The target is a bacterial phosphoglycolate phosphatase: MYDLAIFDMDGTIADTSLGIINSHRYAHKIMGRPVPSEEILYSVIGGPLLQTYTSRFGFSEPEARSAVAAYRDYYSNYGIHEASLYPGIEQTLKELFCNGVKLAMATLKKEEFSKIMLKKMGILNFFTVIYGMDKYDTRTKSQLIEMCMNTTGIPKDNSIMIGDSIHDLNGAKTCGISFLGVTYGFGFLPNQEYNIQLVSSAKEITRVVTDSNI

The starting design is a 67-residue minibinder: MKKKKTTVLEDIKTFHREMDEKIEELKKENGGKDPFGDGALQKEFIKFMDDFWDKKDEQEEKERKKQ

Modelled complex:
Amino acid sequence: MYDLAIFDMDGTIADTSLGIINSHRYAHKIMGRPVPSEEILYSVIGGPLLQTYTSRFGFSEPEARSAVAAYRDYYSNYGIHEASLYPGIEQTLKELFCNGVKLAMATLKKEEFSKIMLKKMGILNFFTVIYGMDKYDTRTKSQLIEMCMNTTGIPKDNSIMIGDSIHDLNGAKTCGISFLGVTYGFGFLPNQEYNIQLVSSAKEITRVVTDSNI
Amino acid sequence: MKKKKTTVLEDIKTFHREMDEKIEELKKENGGKDPFGDGALQKEFIKFMDDFWDKKDEQEEKERKKQ
């Protein structure tokens, strides 16, 4: 059914929560701020990092840029190791690849970190393109999704975004493409209604992407 | 004691050195295996990070109260 499957990384491909939470803890300690509760730190996963520090953690923009730099200092050295693939993801990517589906990534995580982690997890070679956050923090989720479609040449009607948060849903809506949400990640609660298609395991993704009748 | 306060940059460098030493220590205790993949070693790693920066906060609070 779809020719292009665009994935988020954090909460969709890999459970990256530990590395992200520890990076936030480090950044708050470096900035001399109380460390938010684990519940609060978990609740911000998947959003653009600079906006998280200004809008959710209450930093001024200059202080937020310093906090983001500290976050990335921890993440590049330690946080990138604090992650694991969700059950069934490697098999799902293999099935999609073998069915001729182009695979792409659109992540608000820094692009370099994403590529390093995907290589270490042994799944980098499944992806035709990987787009992530740029050096200056200027990219949006919808821009990343559009870049995936432009580079692969696959039109909106044949493209689907797969993600675990409202950021992924909003990016897909802005680009006018289909969306599949996963509940095993960080942003969609199983007992809430979102008026979108949701799946609870990676195994279900292949059926949604490749099924022409349902 | 006659010391001067360390800068944030100096504290960051000290943190990285001590963190790298801790990782090597945990690796040795784990038979040479990467400590990040072991839940118990991961928990010890988190505690080390928290203790390092909590100690810095305590030192700053003590100095503030002396003033």
């Amino acid at each position: 059914m779809y020719d292009l499957a665009i994935f988020d990384m954090d909460g969709t491909i890999a459970d990256t929560s530990l590395g992200i939470i520890n990076s936030h803890r480090y950044a708050h300690k470096i900035m001399g701020r109380p460390v938010p509760s684990e519940e609060i730190l978990y609740s911000v996963i998947g959003g653009p990092l600079l906006q998280t520090y200004t809008s959710r953690f209450g930093f001024s923009e200059p202080e937020a840029r310093s906090a983001v730099a500290a976050y990335r200092d921890y993440y590049s050295n330690y946080g990138i190791h604090e992650a694991s693939l969700y059950p069934g993801i490697e098999q799902t990517l293999k099935e999609l690849f073998c069915n001729g589906v182009k695979l792409a990534m659109a992540t608000l995580k820094k692009e370099e970190f994403s590529k390093i982690m995907l290589k270490k997890m042994g799944i980098l070679n499944f992806f035709t393109v990987i787009y992530g956050m740029d050096k200056y923090d200027t990219r949006t989720k919808s821009q990343l999704i559009e870049m995936c479609m432009n580079t692969t040449g696959i039109p909106k009607d044949n493209s689907i975004m797969i993600g675990d948060s409202i950021h992924d849903l909003n990016g897909a809506k802005t680009c006018g493409i289909s969306f599949l949400g996963v509940t095993y990640g960080f942003g969609f609660l199983p007992n809430q209604e979102y008026n979108i298609q949701l799946v609870s395991s990676a195994k279900e993704i292949t059926r949604v992407v490749t099924d022409s009748n349902i | 004691m006659k010391k001067k306060k360390t800068t944030v940059l100096e504290d960051i460098k000290t943190f990285h050195r001590e963190m790298d030493e801790k990782i090597e220590e945990l690796k040795k205790e784990n038979g040479g295996k990467d400590p990040f993949g072991d839940g118990a070693l991961q928990k010890e790693f988190i505690k080390f990070m928290d203790d390092f920066w909590d100690k810095k906060d305590e030192q700053e609070e003590k100095e503030r109260k002396k003033q």

The site of interest is a mostly helical patch of the target. It offers aromatic rings (Y26, Y74, Y78, H81), aliphatic side chains (L18, I30, M31, A70) and polar or charged groups (N22, K29, D73, N77, E82). Every structure here is computed, and every change in binding is a prediction rather than a measurement. Each round mutates the best design so far, called the reference, and is compared with it.

Round 1: what does D50Y/D54S do? Both aspartates sit in the binder's second helix, with unknown partners, because the starting design cannot be placed reliably on the target.

Prediction: The variant ranks worse. It has no dependable placement either, so contacts cannot explain the result.

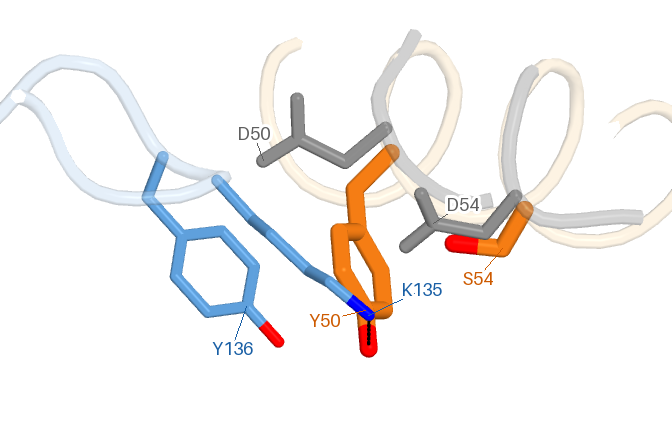
D50Y/D54S near target K135 and Y136, with the old binder overlaid on the new pose, old side chains in gray, new ones in orange and target residues in blue. In every panel, a dashed line is a polar contact in that particular model; some don't hold up in repeat predictions, and the text doesn't count them.

Round 2: how about D50E/W53Y? This lengthens an acid and shrinks an aromatic ring in the second helix, again with no known contacts to go on.

Prediction: The pair is computed to be unfavorable. Where the binder sits remains uncertain, and the starting design stays the reference.

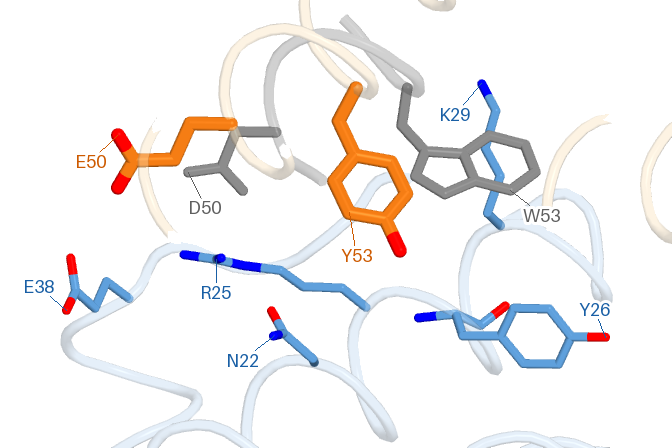
D50E/W53Y near target N22, R25, Y26 and K29, with the old binder overlaid on the new pose.

Round 3: what happens with V8I/I12K? In the first helix, a valine gains a carbon and an isoleucine becomes a long, charged lysine. Neither old residue has an established partner.

Prediction: These mutations are predicted to be very helpful, and the variant becomes the reference. The binder now takes a defined position, with I8 against target I30 and K12 against target I30 and A70. Isoleucine may add useful nonpolar surface, while lysine can pack with its carbon chain and leave its charge exposed. Neither mutation can be credited alone.

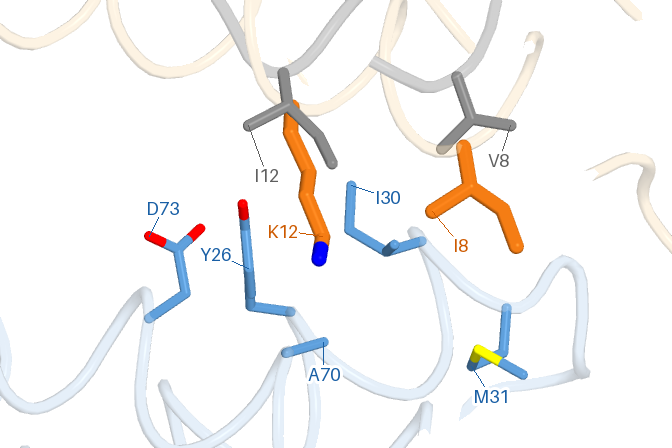
V8I/I12K with target Y26, I30, M31, A70 and D73.

Round 4: what comes of F36Y/M49L? F36, in the loop between the binder's helices, rests on target H81. M49, in the second helix, touches target N22 and Y74.

Prediction: The pair is predicted to destabilize the complex strongly. Y36 still meets H81, and binder K2 picks up target E63, but L49 keeps only N22. Branched leucine may fail to reach Y74 as methionine does, and the added hydroxyl at position 36 could carry its own cost.

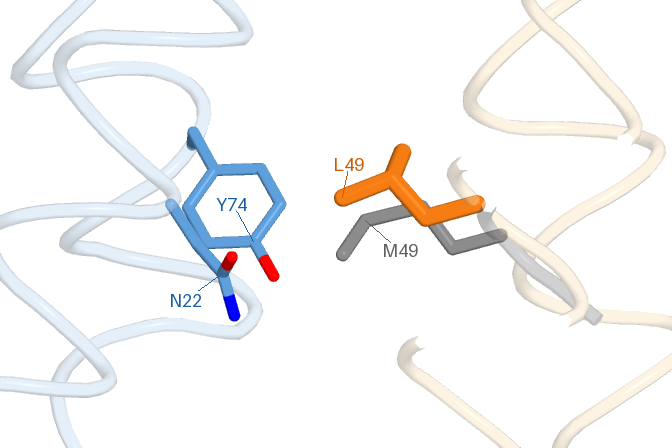
M49L with target N22 and Y74.

Round 5: how does D20E/M49K fare? D20, in the first helix, hydrogen bonds to target Y78, while M49 lies against target N22 and Y74.

Prediction: It ranks worse than the reference. E20 only grazes Y78, without the hydrogen bond, and K49 keeps Y74 but loses N22. The longer acid probably overshoots its partner, and lysine may be an imperfect stand-in for uncharged methionine.

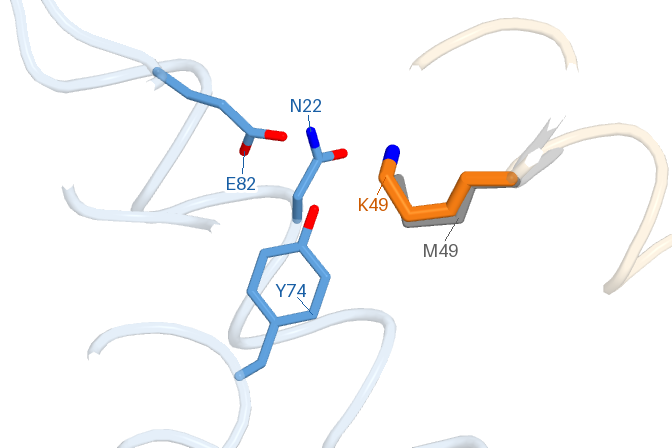
M49K with target N22, Y74 and E82.

Round 6: what about K3F/H16R? K3, in the binder's N-terminal tail, hydrogen bonds to the backbone of target K29 and I30 and leans on I30 and M31. H16, in the first helix, hydrogen bonds to target D73 and Y78 and also touches N77.

Prediction: The combination is predicted to be very damaging, and the binder no longer has a reliable position. Phenylalanine's side chain cannot donate hydrogen bonds, and arginine may be too long for histidine's niche. Either could be responsible.

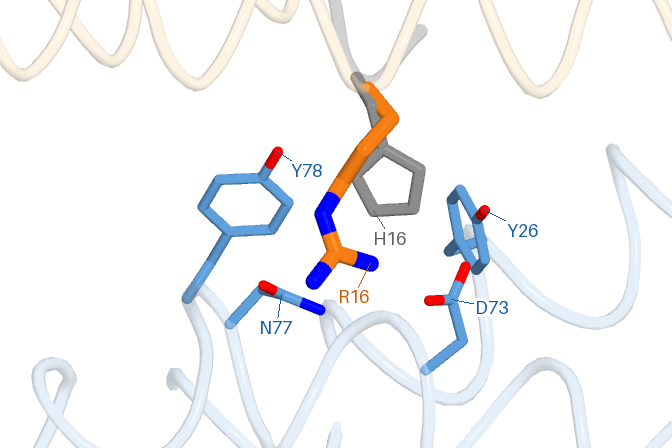
H16R, overlaid on the reference pose, with target Y26, D73, N77 and Y78.

Round 7: what does M19Y/I46Q bring? M19, in the first helix, sits against target Y78, and I46, in the second, against target E82.

Prediction: This variant ranks far worse. Y19 keeps Y78 and adds a hydrogen bond to E82, while Q46 merely brushes target L18, N22 and R25. Binder F36 and F45 gain contacts, but K3 loses its hold on target I30 and M31. Fitting a larger ring may disturb the far end of the interface, so a new hydrogen bond need not be a net gain.

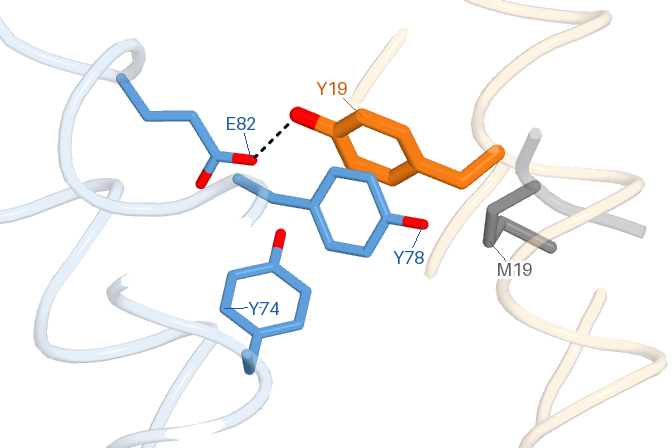
M19Y with target Y74, Y78 and E82.

Round 8: what follows from K3R/D57P? K3 holds the target backbone at K29 and I30, and D57, in the second helix, forms a salt bridge with target K29.

Prediction: The mutations are predicted to be harmful. Neither new residue keeps a lasting contact, and the binder shifts. It gains contacts around its loop, including a salt bridge from D34 to target K120, but loses packing against target A70, D73 and N22. Proline removes the charge and tends to disrupt helices, making it a plausible cause, though R3 may contribute.

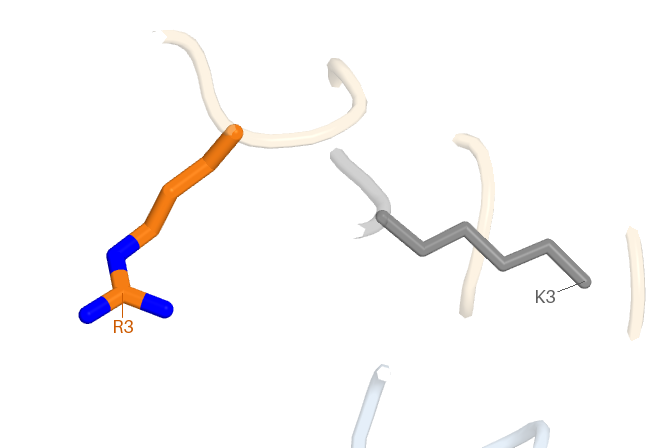
K3R, with the old binder overlaid on the new pose and no target residue near enough to draw.

Round 9: what is the effect of M1F/K12L? M1, at the tip of the binder's tail, has no regular partner, while K12 lies across target I30 and A70.

Prediction: The change is computed to be highly unfavorable, leaving no trustworthy placement. Position 12 is again branched and nonpolar, as in the starting design, which suggests that lysine's reach or charge matters. An effect of F1 cannot be excluded.

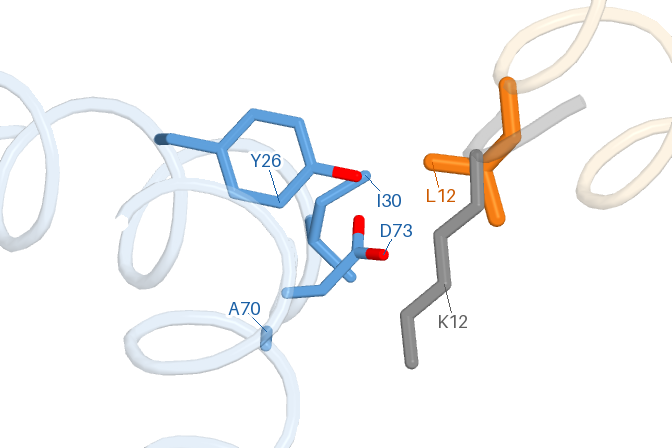
K12L with target Y26, I30, A70 and D73.

Round 10: how does K3R/I8L compare? Both mutations preserve chemical class, and both old residues touch target I30, with K3 also reaching M31 and the nearby backbone.

Prediction: The pair is predicted to destabilize the complex. R3 keeps the backbone hydrogen bonds but not the packing, and L8 still meets I30. The second helix gains contacts with target Y26, K29 and I30, while the first loses some with A70, D73 and Y78. Small shape changes may tip the binder away from its first helix.

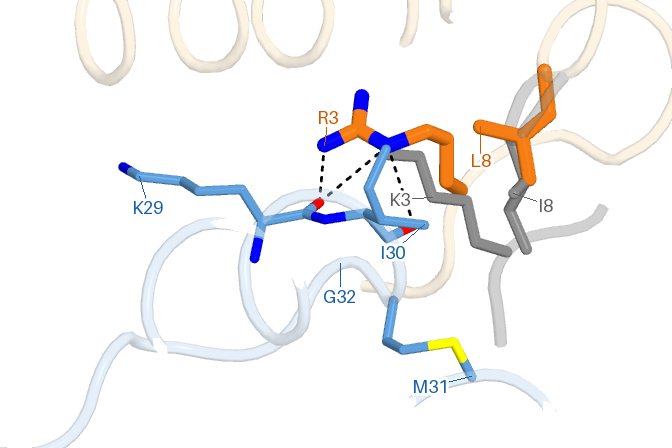
K3R/I8L with target K29, I30, M31 and G32.

Round 11: what happens with K2R/M49A? K2, in the tail, only skims target E63, whereas M49 packs against target N22 and Y74.

Prediction: The variant ranks far worse and cannot be placed with confidence. Alanine removes most of the side chain that reaches Y74, which seems a likelier cause than the conservative change in the tail.

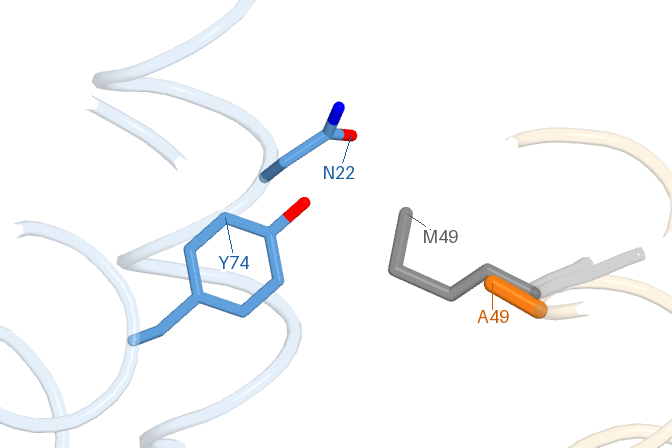
M49A, overlaid on the reference pose, with target N22 and Y74.

Round 12: what does K3F/K12V do? Both binder lysines touch target I30, with K3 also bonding to the target backbone and K12 reaching A70.

Prediction: Replacing them is predicted to be very harmful, and no reliable binding position emerges. This agrees with rounds 6 and 9: nonpolar residues appear to be poor substitutes for these lysines, even beside a nonpolar target residue.

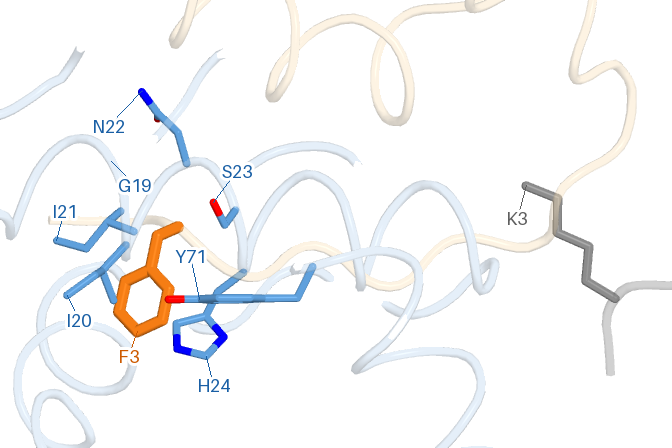
K3F, overlaid on the reference pose, with target G19 through H24 and Y71.

Round 13: how about F36L/Q42F? Both old residues meet target H81, F36 by packing and Q42, in the second helix, through a hydrogen bond to its backbone.

Prediction: The pair is computed to be strongly unfavorable, and the binder's placement becomes uncertain. Losing the flat ring at position 36, the hydrogen-bonding amide at 42, or both could account for it.

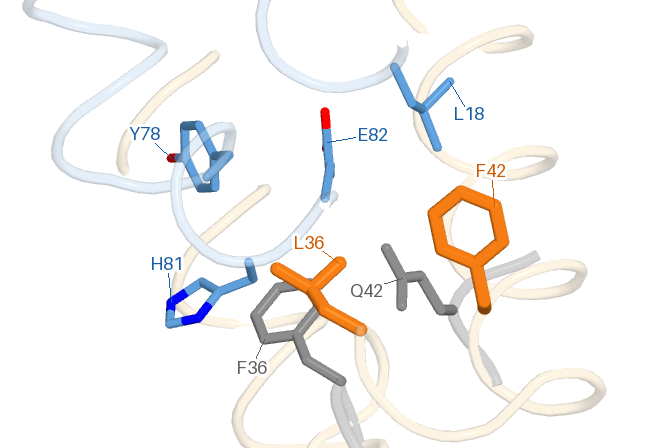
F36L/Q42F, overlaid on the reference pose, with target L18, Y78, H81 and E82.

Round 14: what comes of I46N/K62E? I46 rests against target E82, while K62, late in the second helix, has no consistent target contact.

Prediction: The mutations are predicted to be advantageous, and both join V8I/I12K in the new reference. N46 lightly touches target L18, N22 and E82, and E62 has no steady partner. Binder F36 gains target Y78 and E82, and Q42 gains L18, although Q42 gives up its bond to H81 and K3 loses M31. A smaller, polar residue at 46 may let its neighbors settle closer, but the charge reversal at 62 could also matter.

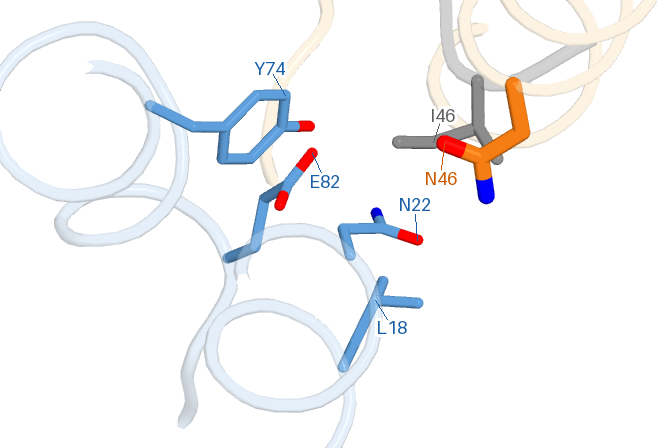
I46N with target L18, N22, Y74 and E82.

Round 15: how does F36Y/E60K fare? F36 now nestles among target Y78, H81 and E82, and E60, in the second helix, has no regular partner.

Prediction: It ranks far worse than the new reference. Y36 retains H81 and E82 but loses Y78, and K60 makes no lasting contact. The hydroxyl may crowd the ring out of its preferred position.

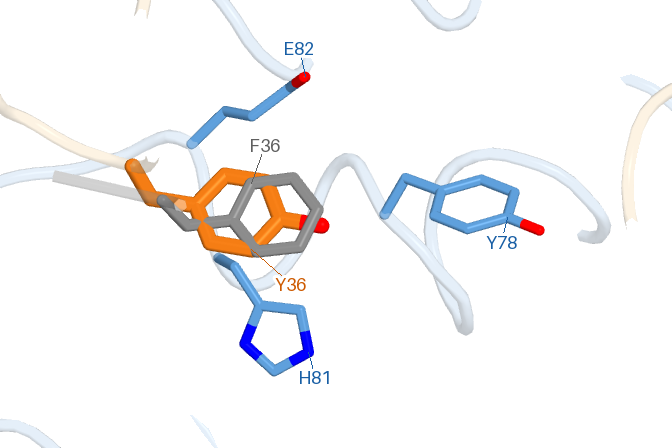
F36Y with target Y78, H81 and E82.

Round 16: what about L9E/F36Y? L9, in the first helix, does not steadily touch the target, while F36 contacts target Y78, H81 and E82.

Prediction: This pairing is predicted to be very damaging. Y36 again loses Y78, and binder Q42 loses a hydrogen bond to E82. E9 finds no partner, so the contacts point toward the tyrosine.

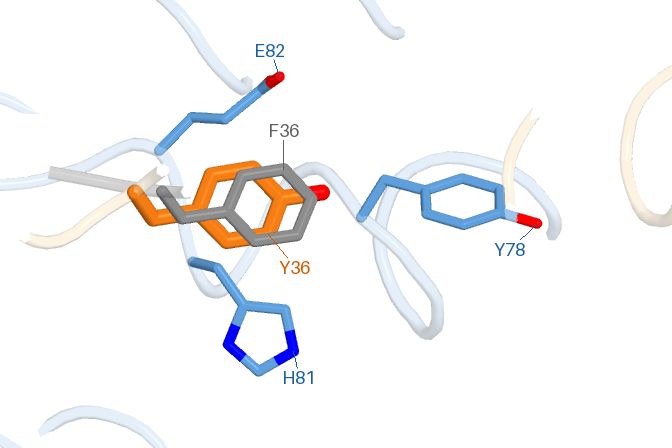
F36Y in round 16, beside target Y78, H81 and E82.

Round 17: what does F36Y/D50I do? The same loop residue, seated on target Y78, H81 and E82, changes alongside D50, which has no stable contact from the second helix.

Prediction: The mutations are predicted to destabilize the complex greatly. I50 just brushes target R25. Y36 loses Y78, Q42 loses its bond to E82, and K12 slips off target A70. F36Y is never tested alone, but its poor showing with four different companions suggests that the hydroxyl is unwelcome.

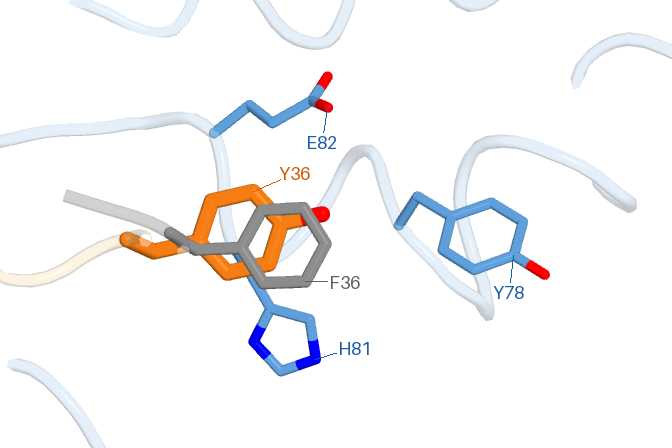
F36Y in round 17, beside target Y78, H81 and E82.

The best design overall comes from round 14 and carries V8I/I12K/I46N/K62E. It ranks far better than the start and has a confidently modelled interface.

Its sequence is: MKKKKTTILEDKKTFHREMDEKIEELKKENGGKDPFGDGALQKEFNKFMDDFWDKKDEQEEEERKKQ

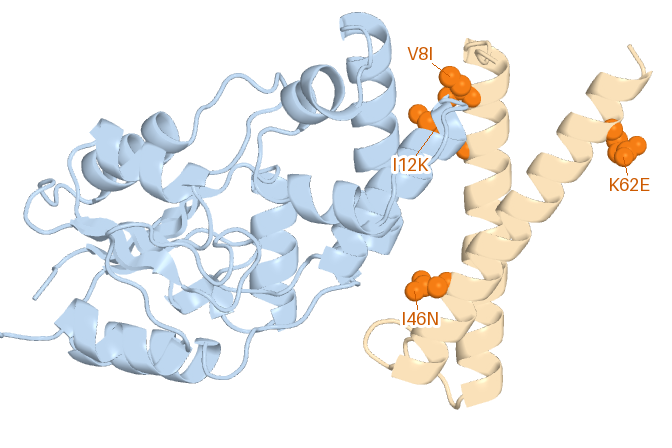
The final complex, with the target in pale blue, the binder in pale orange and the side chains that differ from the start as orange spheres.

So what does this target want from a binder? Around target I30, the predictions favor isoleucine at binder position 8, flanked by lysines at 3 and 12. Both lysines pack there, and K3 also hydrogen bonds to the target backbone. Nearby, binder W53 covers target Y26, K29 and I30, and D57 pairs with the charge of K29.

Across the target's tyrosines and H81, the favored design lays nonpolar side chains: F15, M19, I23, F36 and a long, flexible M49. Polar residues complete the fit, with binder H16 bonding to target D73, D20 to Y78 and Q42 to E82. A small polar residue at 46 and an acid at 62 are favored as a pair.

Because every round changes two residues, the warnings are inferences. The predictions argue most consistently against tyrosine at 36, nonpolar replacements for K3 or K12, and exchanging M49 for leucine, lysine or alanine. They also suggest caution with proline in the second helix and with seemingly mild changes such as K3R or D20E, since side-chain length and shape appear to matter here even when charge is preserved.